Nanobody mutations at the surface of a Stenotrophomonas DUF2591 protein

The target is a DUF2591 domain-containing protein from an unclassified Stenotrophomonas. The nanobody's site spans helices and loops, mixing hydrophobic side chains with polar and acidic ones.

Target sequence, possibly one domain of the protein: MNATHHLVNDRQALEEKARRAVWETGDWLTAAQIIALAEMSDYPLRVQPDVWKKKGIIFAIQRGGAEYFPGYGLDHADGFRPTLAMSRVTRILAPHRDCWGMALWFGTGNRLLDGLCPQDLLELEPNNVIAAALALAKP

Starting nanobody: QLQLVESGGGLVQAGGSMRLSCAASGSIDRDIIGWHRQAPGKQRELVAAILGRFTAYDDSVKGRFTISRDNTKNTVYLQMNSLKVEDTAVYYCARLNDETGVFDYWGQGTQVTVSS

Structure prediction before any mutation:
């Protein structure tokens, strides 16, 4: 009983540390910030980010009473819209993970990516990140 | 309460360079910070904005001005190259208020004067 309780507390502490690390590295943006950046670039969004979430092409996390989208999933050079790779991974993971579960997957070292985080490879190696997500969906 | 303080302005010849600083009294890591300018007799206009690695520029300064940040110093910079007389203005930094969509916490500004 005490050993099982001790293991649960250790897991909770590790998850809390992982969530903090994910928050600190993910370039998290509110919908208002995404809209403002797009407008300032003379490339205004045709739909608001909440519509993207409803269509399943990107996810958002809740923190401190606000909703945040992962900046690593947005095309910062071409209108701040979700990339194709982001939408594919989101749809692969959504049946298996809630929004924080997806954020943790992107922000944690992945053995299929040689220990690198999916969020760091999404732009440069999108097919490898997609393949890693598909491997998770098989079990 | 957040305070933003501009510095680095002055007199410069056309074609010259200048770097402005916007020092924040607290963390601005998750805020859009904008550099604005107001020339005599004109309305204040946004020049450049930054949030993390994301930047946006007015077309009139694209390729000549670079906005950047130093997270360890809570400071946003505006590097201005190939300056023109029409860049003469008081330059201000401000934070975008996500709830209202309007910039706030305006500093007192720093004068930039470009002479021919």
């Amino acid at each position: 009983m005490n050993a099982t309780h001790h293991l649960v507390n250790d897991r909770q502490a590790l998850e809390e540390k992982a969530r903090r690390a994910v928050w600190e590295t993910g370039d998290w943006l509110t919908a208002a910030q995404i809209i403002a950046l797009a407008e300032m670039s003379d490339y205004p969004l045709r739909v608001q980010p909440d519509v993207w979430k409803k269509k399943g092409i990107i996810f958002a996390i809740q923190r401190g009473g606000a909703e945040y989208f992962p900046g690593y999933g947005l095309d910062h050079a071409d209108g701040f819209r979700p990339t194709l790779a982001m939408s594919r991974v989101t749809r692969i993971l959504a049946p298996h993970r809630d929004c924080w579960g997806m954020a943790l997957w992107f922000g944690t070292g992945n053995r299929l990516l040689d220990g690198l985080c999916p969020q760091d490879l999404l732009e440069l190696e999108p097919n490898n990140v997609i393949a890693a997500a598909l491997a998770l969906a098989k079990p | 309460q957040l305070q933003l303080v501009e510095s680095g302005g002055g007199l410069v010849q056309a074609g010259g360079s200048m770097r402005l600083s916007c020092a924040a009294s607290g963390s601005i890591d998750r805020d859009i910070i904008g550099w604005h300018r107001q020339a005599p007799g004109k309305q204040r206009e946004l020049v450049a904005a930054i949030l993390g690695r994301f930047t946006a520029y007015d077309d009139s300064v694209k390729g000549r001005f670079t906005i950047s940040r130093d997270n360890t110093k809570n400071t946003v910079y505006l590097q201005m190259n190939s300056l023109k007389v029409e860049d003469t203005a008081v330059y201000y930094c401000a934070r975008l208020n996500d709830e209202t969509g309007v910039f706030d916490y305006w500093g007192q500004g720093t004068q930039v004067t470009v002479s021919s």

Nothing was tested in the laboratory; all structures and binding effects are model predictions. Residues are numbered sequentially along each chain, without an antibody scheme. Each mutant is built on and compared with the current lead, initially the starting nanobody.

1. G52L, in CDR2, improves predicted binding. Gly52 has no stable contact with the target, whereas leucine rests against target Asp27. The added surface probably explains the gain, even though binder Asp98 stops packing against target Gln33. This mutant becomes the current lead.

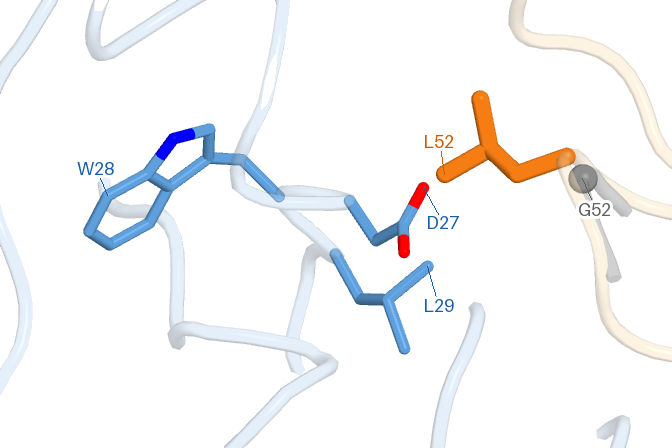
G52L with target Asp27, Trp28 and Leu29; close-ups show the old side chain in gray, the new one in orange and target residues in blue. These views use one predicted model apiece and draw its polar contacts as dashes; the text counts only contacts that most of the models share.

2. R30W, in CDR1, sends computed binding sharply down. Arg30 lies against target Trp23 and hydrogen-bonds to the backbone of target Trp28, while its own backbone bonds to target Gln33. The tryptophan mutant cannot be placed reliably on the target, so its contacts are unknown. A rigid ring may be a poor substitute for arginine's flexible reach.

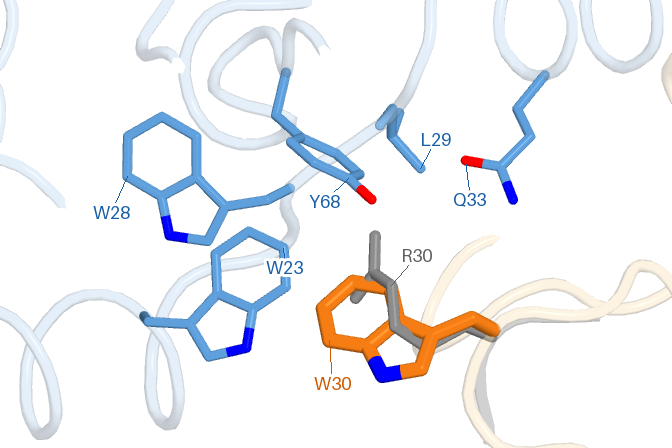
R30W with target Trp23, Trp28, Leu29, Gln33 and Tyr68.

3. R30G also comes out far behind in the prediction. Again the model finds no dependable binding arrangement. Glycine has no side chain to lay against target Trp23 and may loosen the loop, which suggests that excess bulk is not the only way to upset this position. Arg30 stays.

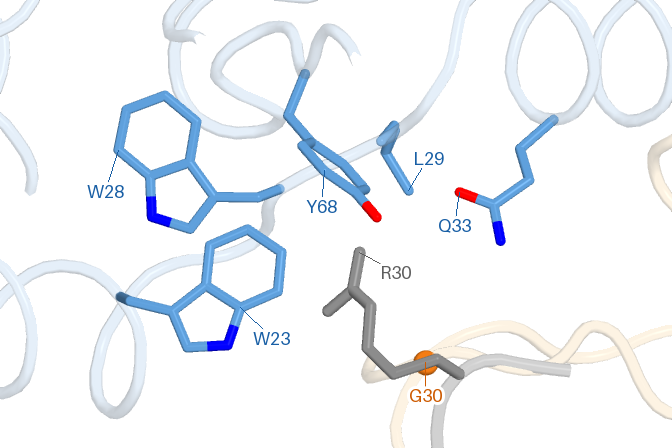
R30G with target Trp23, Trp28, Leu29, Gln33 and Tyr68.

4. F54K, in CDR2, is predicted to diminish binding greatly. Phe54 nestles among target Asp27, Leu29, Leu37, Gly71, His76 and Phe80. The lysine mutant gives no trustworthy complex to inspect, but a charged amine is probably ill suited to this largely nonpolar pocket. The current lead keeps Phe54.

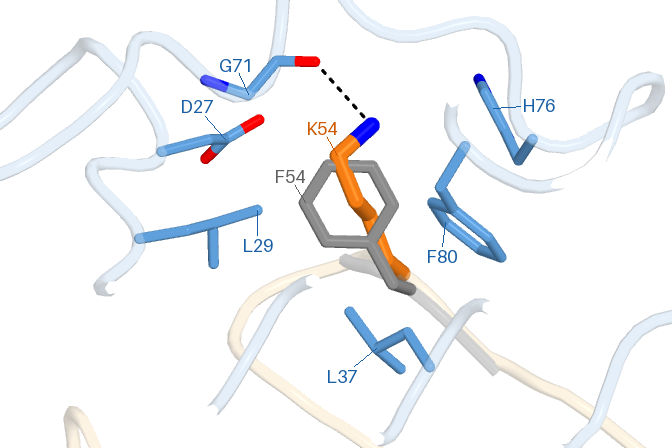
F54K with target Asp27, Leu29, Leu37, Gly71, His76 and Phe80.

5. I32L, in CDR1, has a large positive predicted effect. In the current lead, Ile32 touches target Met40; leucine instead meets target Gln33 and Leu37. In CDR3, Leu96 now settles against target Ala32, Gln33 and Ala36, while binder Phe103 leaves target Met40. Moving the side chain's branch one carbon outward appears to let both loops sit better on this helix. The current lead becomes I32L/G52L.

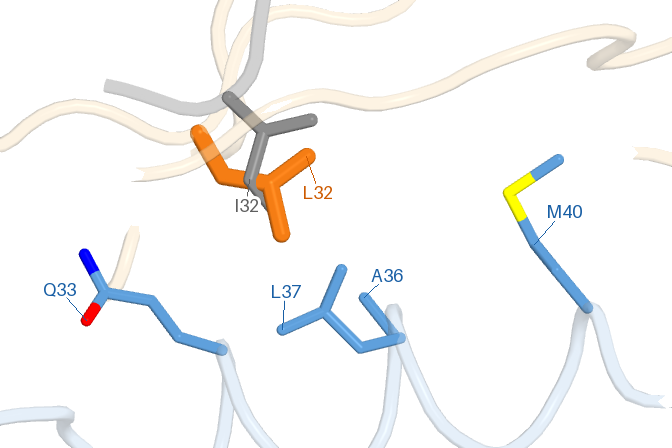
I32L with target Gln33, Ala36, Leu37 and Met40.

6. D98N, in CDR3, leaves predicted binding essentially unchanged. Asp98 touches and hydrogen-bonds to target Thr30 and Gln33. Asparagine keeps all of this except the bond to Thr30, suggesting that neither that bond nor the negative charge adds much. The mutation is not carried forward.

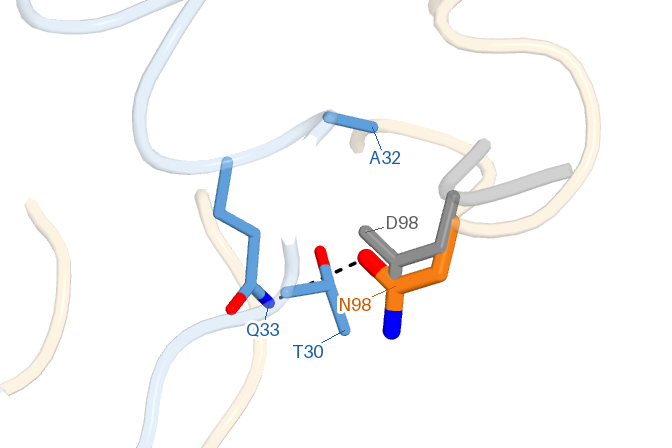
D98N with target Thr30, Ala32 and Gln33.

7. With F54D, predicted binding is greatly reduced. Aspartate touches and hydrogen-bonds to target His76 but gives up the ring's contacts with target Asp27, Leu29, Gly71 and Phe80. Since both charges fare badly here, the pocket seems to favor a broad hydrophobic side chain. Phe54 is retained.

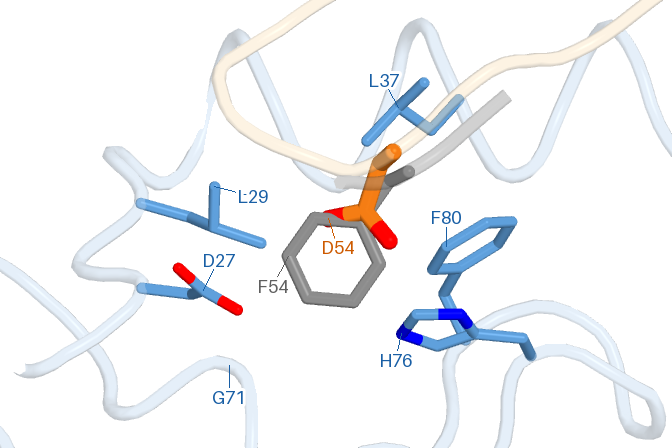
F54D with target Asp27, Leu29, Leu37, Gly71, His76 and Phe80.

8. A49W, in CDR2, makes computed binding go down steeply. Ala49 only grazes target Met40, while tryptophan presses against both target Leu37 and Met40. However, binder Leu32 loses target Gln33 and Leu37, and binder Phe54 loses target Gly71. The large ring seems to win its own contacts by displacing more valuable ones, so Ala49 stays.

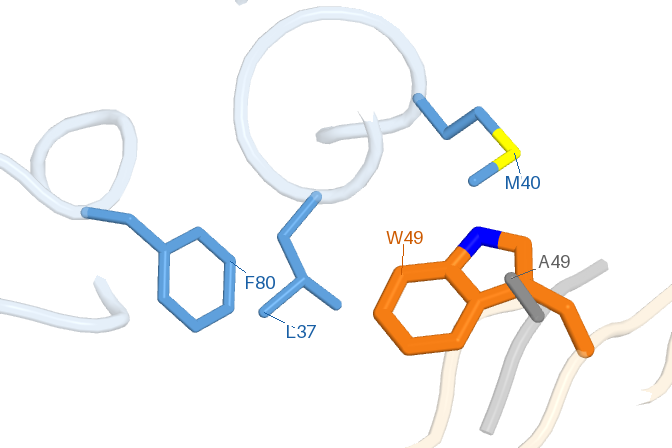
A49W with target Leu37, Met40 and Phe80.

9. R30S comes out behind the current lead in the prediction. Serine preserves the hydrogen bond from the binder's backbone to target Gln33, which needs no particular side chain. It loses arginine's packing against target Trp23 and the bond to that residue's backbone, probably because it is too short.

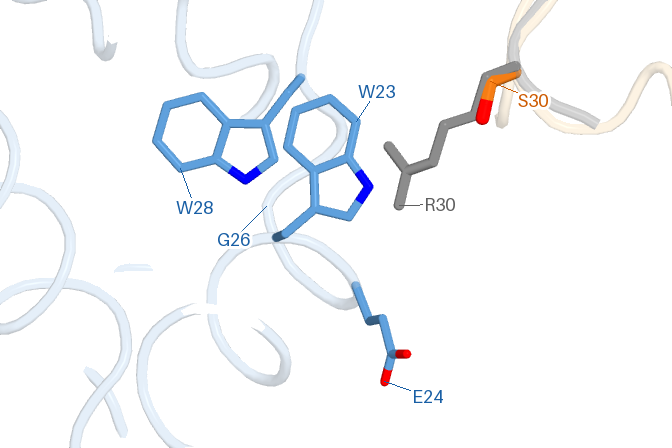
R30S with target Trp23, Glu24, Gly26 and Trp28.

10. For R30L, the predicted effect is likewise negative. Leucine also keeps only the backbone bond to target Gln33, so a hydrophobic side chain alone does not recover the contact with target Trp23. Taken together, the replacements suggest that this position benefits from a long, flexible chain ending in hydrogen-bond donors. Arg30 remains.

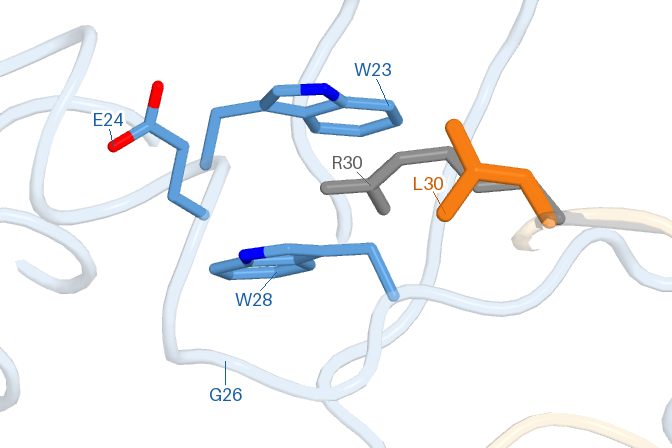
R30L with target Trp23, Glu24, Gly26 and Trp28.

11. L52Y is predicted to boost binding. Leu52 reaches only target Asp27, but tyrosine lies along target Asp27, Trp28 and Leu29 and hydrogen-bonds to the Trp28 backbone. A flat ring with a polar tip seems to suit this loop, outweighing the packing that binder Arg53 and Phe54 lose against target Asp27. The current lead now carries Leu32 and Tyr52.

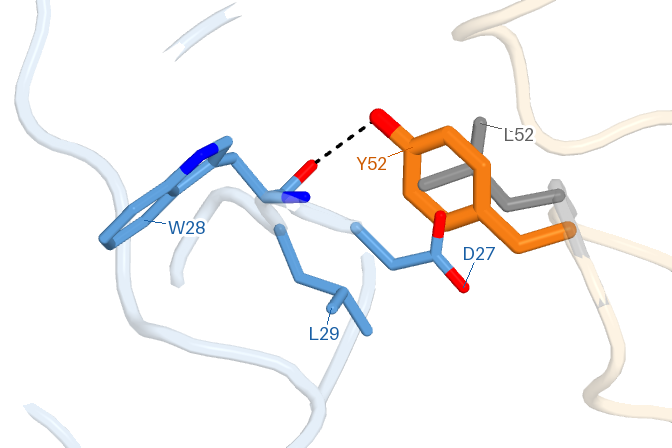
L52Y with target Asp27, Trp28 and Leu29.

12. D31T, in CDR1, comes out about level in the prediction. Either residue merely brushes target Gln33, as expected at the edge of an interface. A new contact between binder Ala56 and target Leu37 brings no clear benefit, and the current lead keeps Asp31.

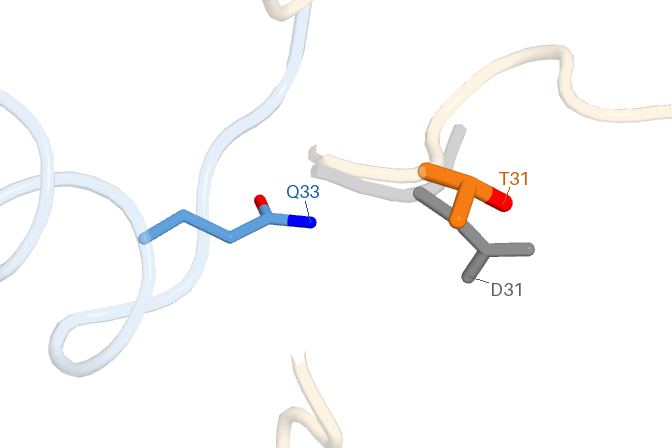
D31T with target Gln33.

13. Y52K reduces predicted binding. Lysine still touches target Asp27 but forms no salt bridge with it, and tyrosine's hydrogen bond and packing along target Trp28 and Leu29 disappear. Binder Phe54 and Ala56 pick up target Asp27 and Leu37, respectively, apparently too little to compensate. Tyr52 stays.

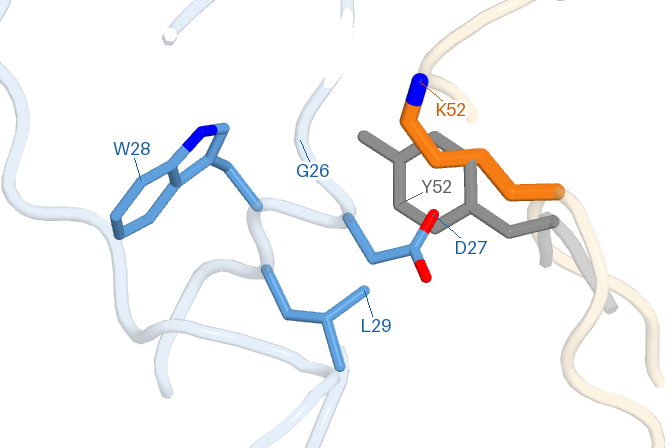
Y52K with target Gly26, Asp27, Trp28 and Leu29.

14. With L96K, in CDR3, computed binding goes down. Leu96 covers target Ala32, Gln33 and Ala36, whereas lysine only skims Ala36. This alanine-rich helix face probably favors a nonpolar partner. Binder Arg53 gains a hydrogen bond to target His76 and a salt bridge to target Glu123, but these do not rescue the mutant, and Leu96 is kept.

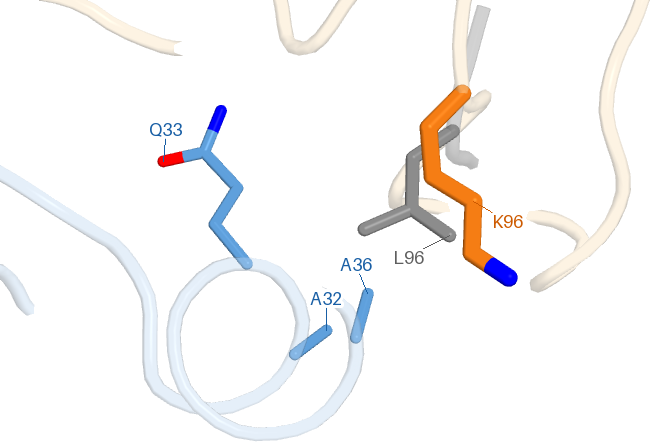
L96K with target Ala32, Gln33 and Ala36.

15. L51N, in CDR2, has a negative predicted effect. It trades leucine's packing against target Leu29 and Gln33 for a hydrogen bond to Gln33. Next door, binder Tyr52 loses its hydrogen bond and its hold on target Trp28 and Leu29, while binder Arg53 gains contact with target Asp27 and Gly71. Leu51 may therefore help position its neighbor, and it is retained.

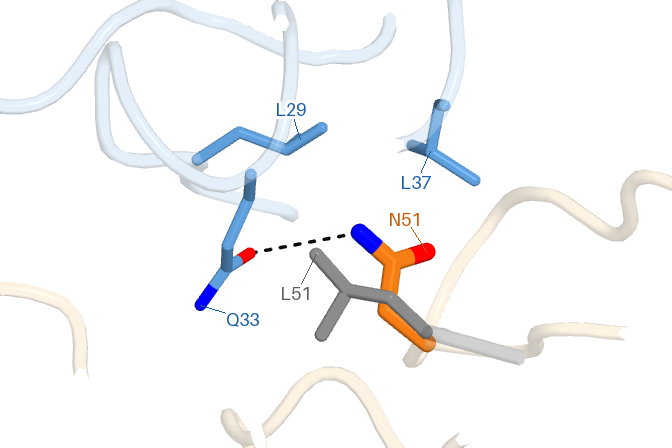
L51N with target Leu29, Gln33 and Leu37.

The best design is mutant 11, which is I32L/G52Y relative to the starting nanobody. Its predicted binding is greatly improved over the start, and its interface is modelled with confidence.

Final sequence: QLQLVESGGGLVQAGGSMRLSCAASGSIDRDLIGWHRQAPGKQRELVAAILYRFTAYDDSVKGRFTISRDNTKNTVYLQMNSLKVEDTAVYYCARLNDETGVFDYWGQGTQVTVSS

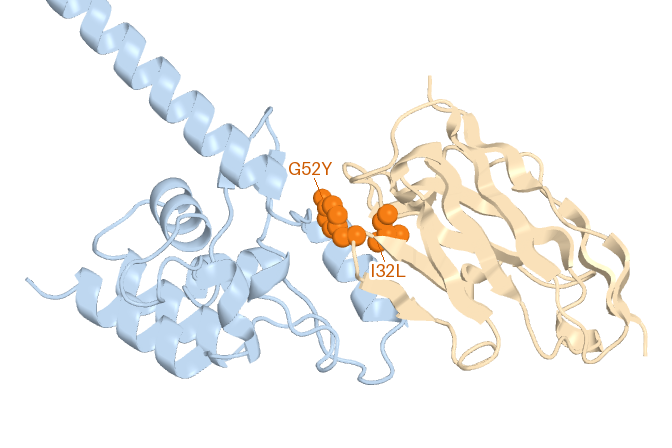
The final complex, with the target in pale blue, the nanobody in pale orange and the I32L/G52Y side chains as orange spheres.

The predictions favor a binder that covers the target's hydrophobic surface and hydrogen-bonds to the exposed backbone nearby. In CDR2, that means a nonpolar ring at 54 for the pocket around target Leu29, Leu37 and Phe80, leucine at 51 against target Leu29 and Gln33, and tyrosine at 52 along the target's Asp27 to Leu29 loop. Leucines at binder positions 32 and 96 cover the target helix from Ala32 to Leu37, with side-chain shape mattering greatly at 32. At binder position 30, arginine supplies the reach and polar tip to engage target Trp23.

Binder positions 31 and 98 tolerate the small polar swaps tried. The predictions argue against replacing binder Arg30, putting either charge at 54, placing lysine at 52 or 96, exchanging the leucine at 51 for a polar amide, or crowding position 49 with a large ring.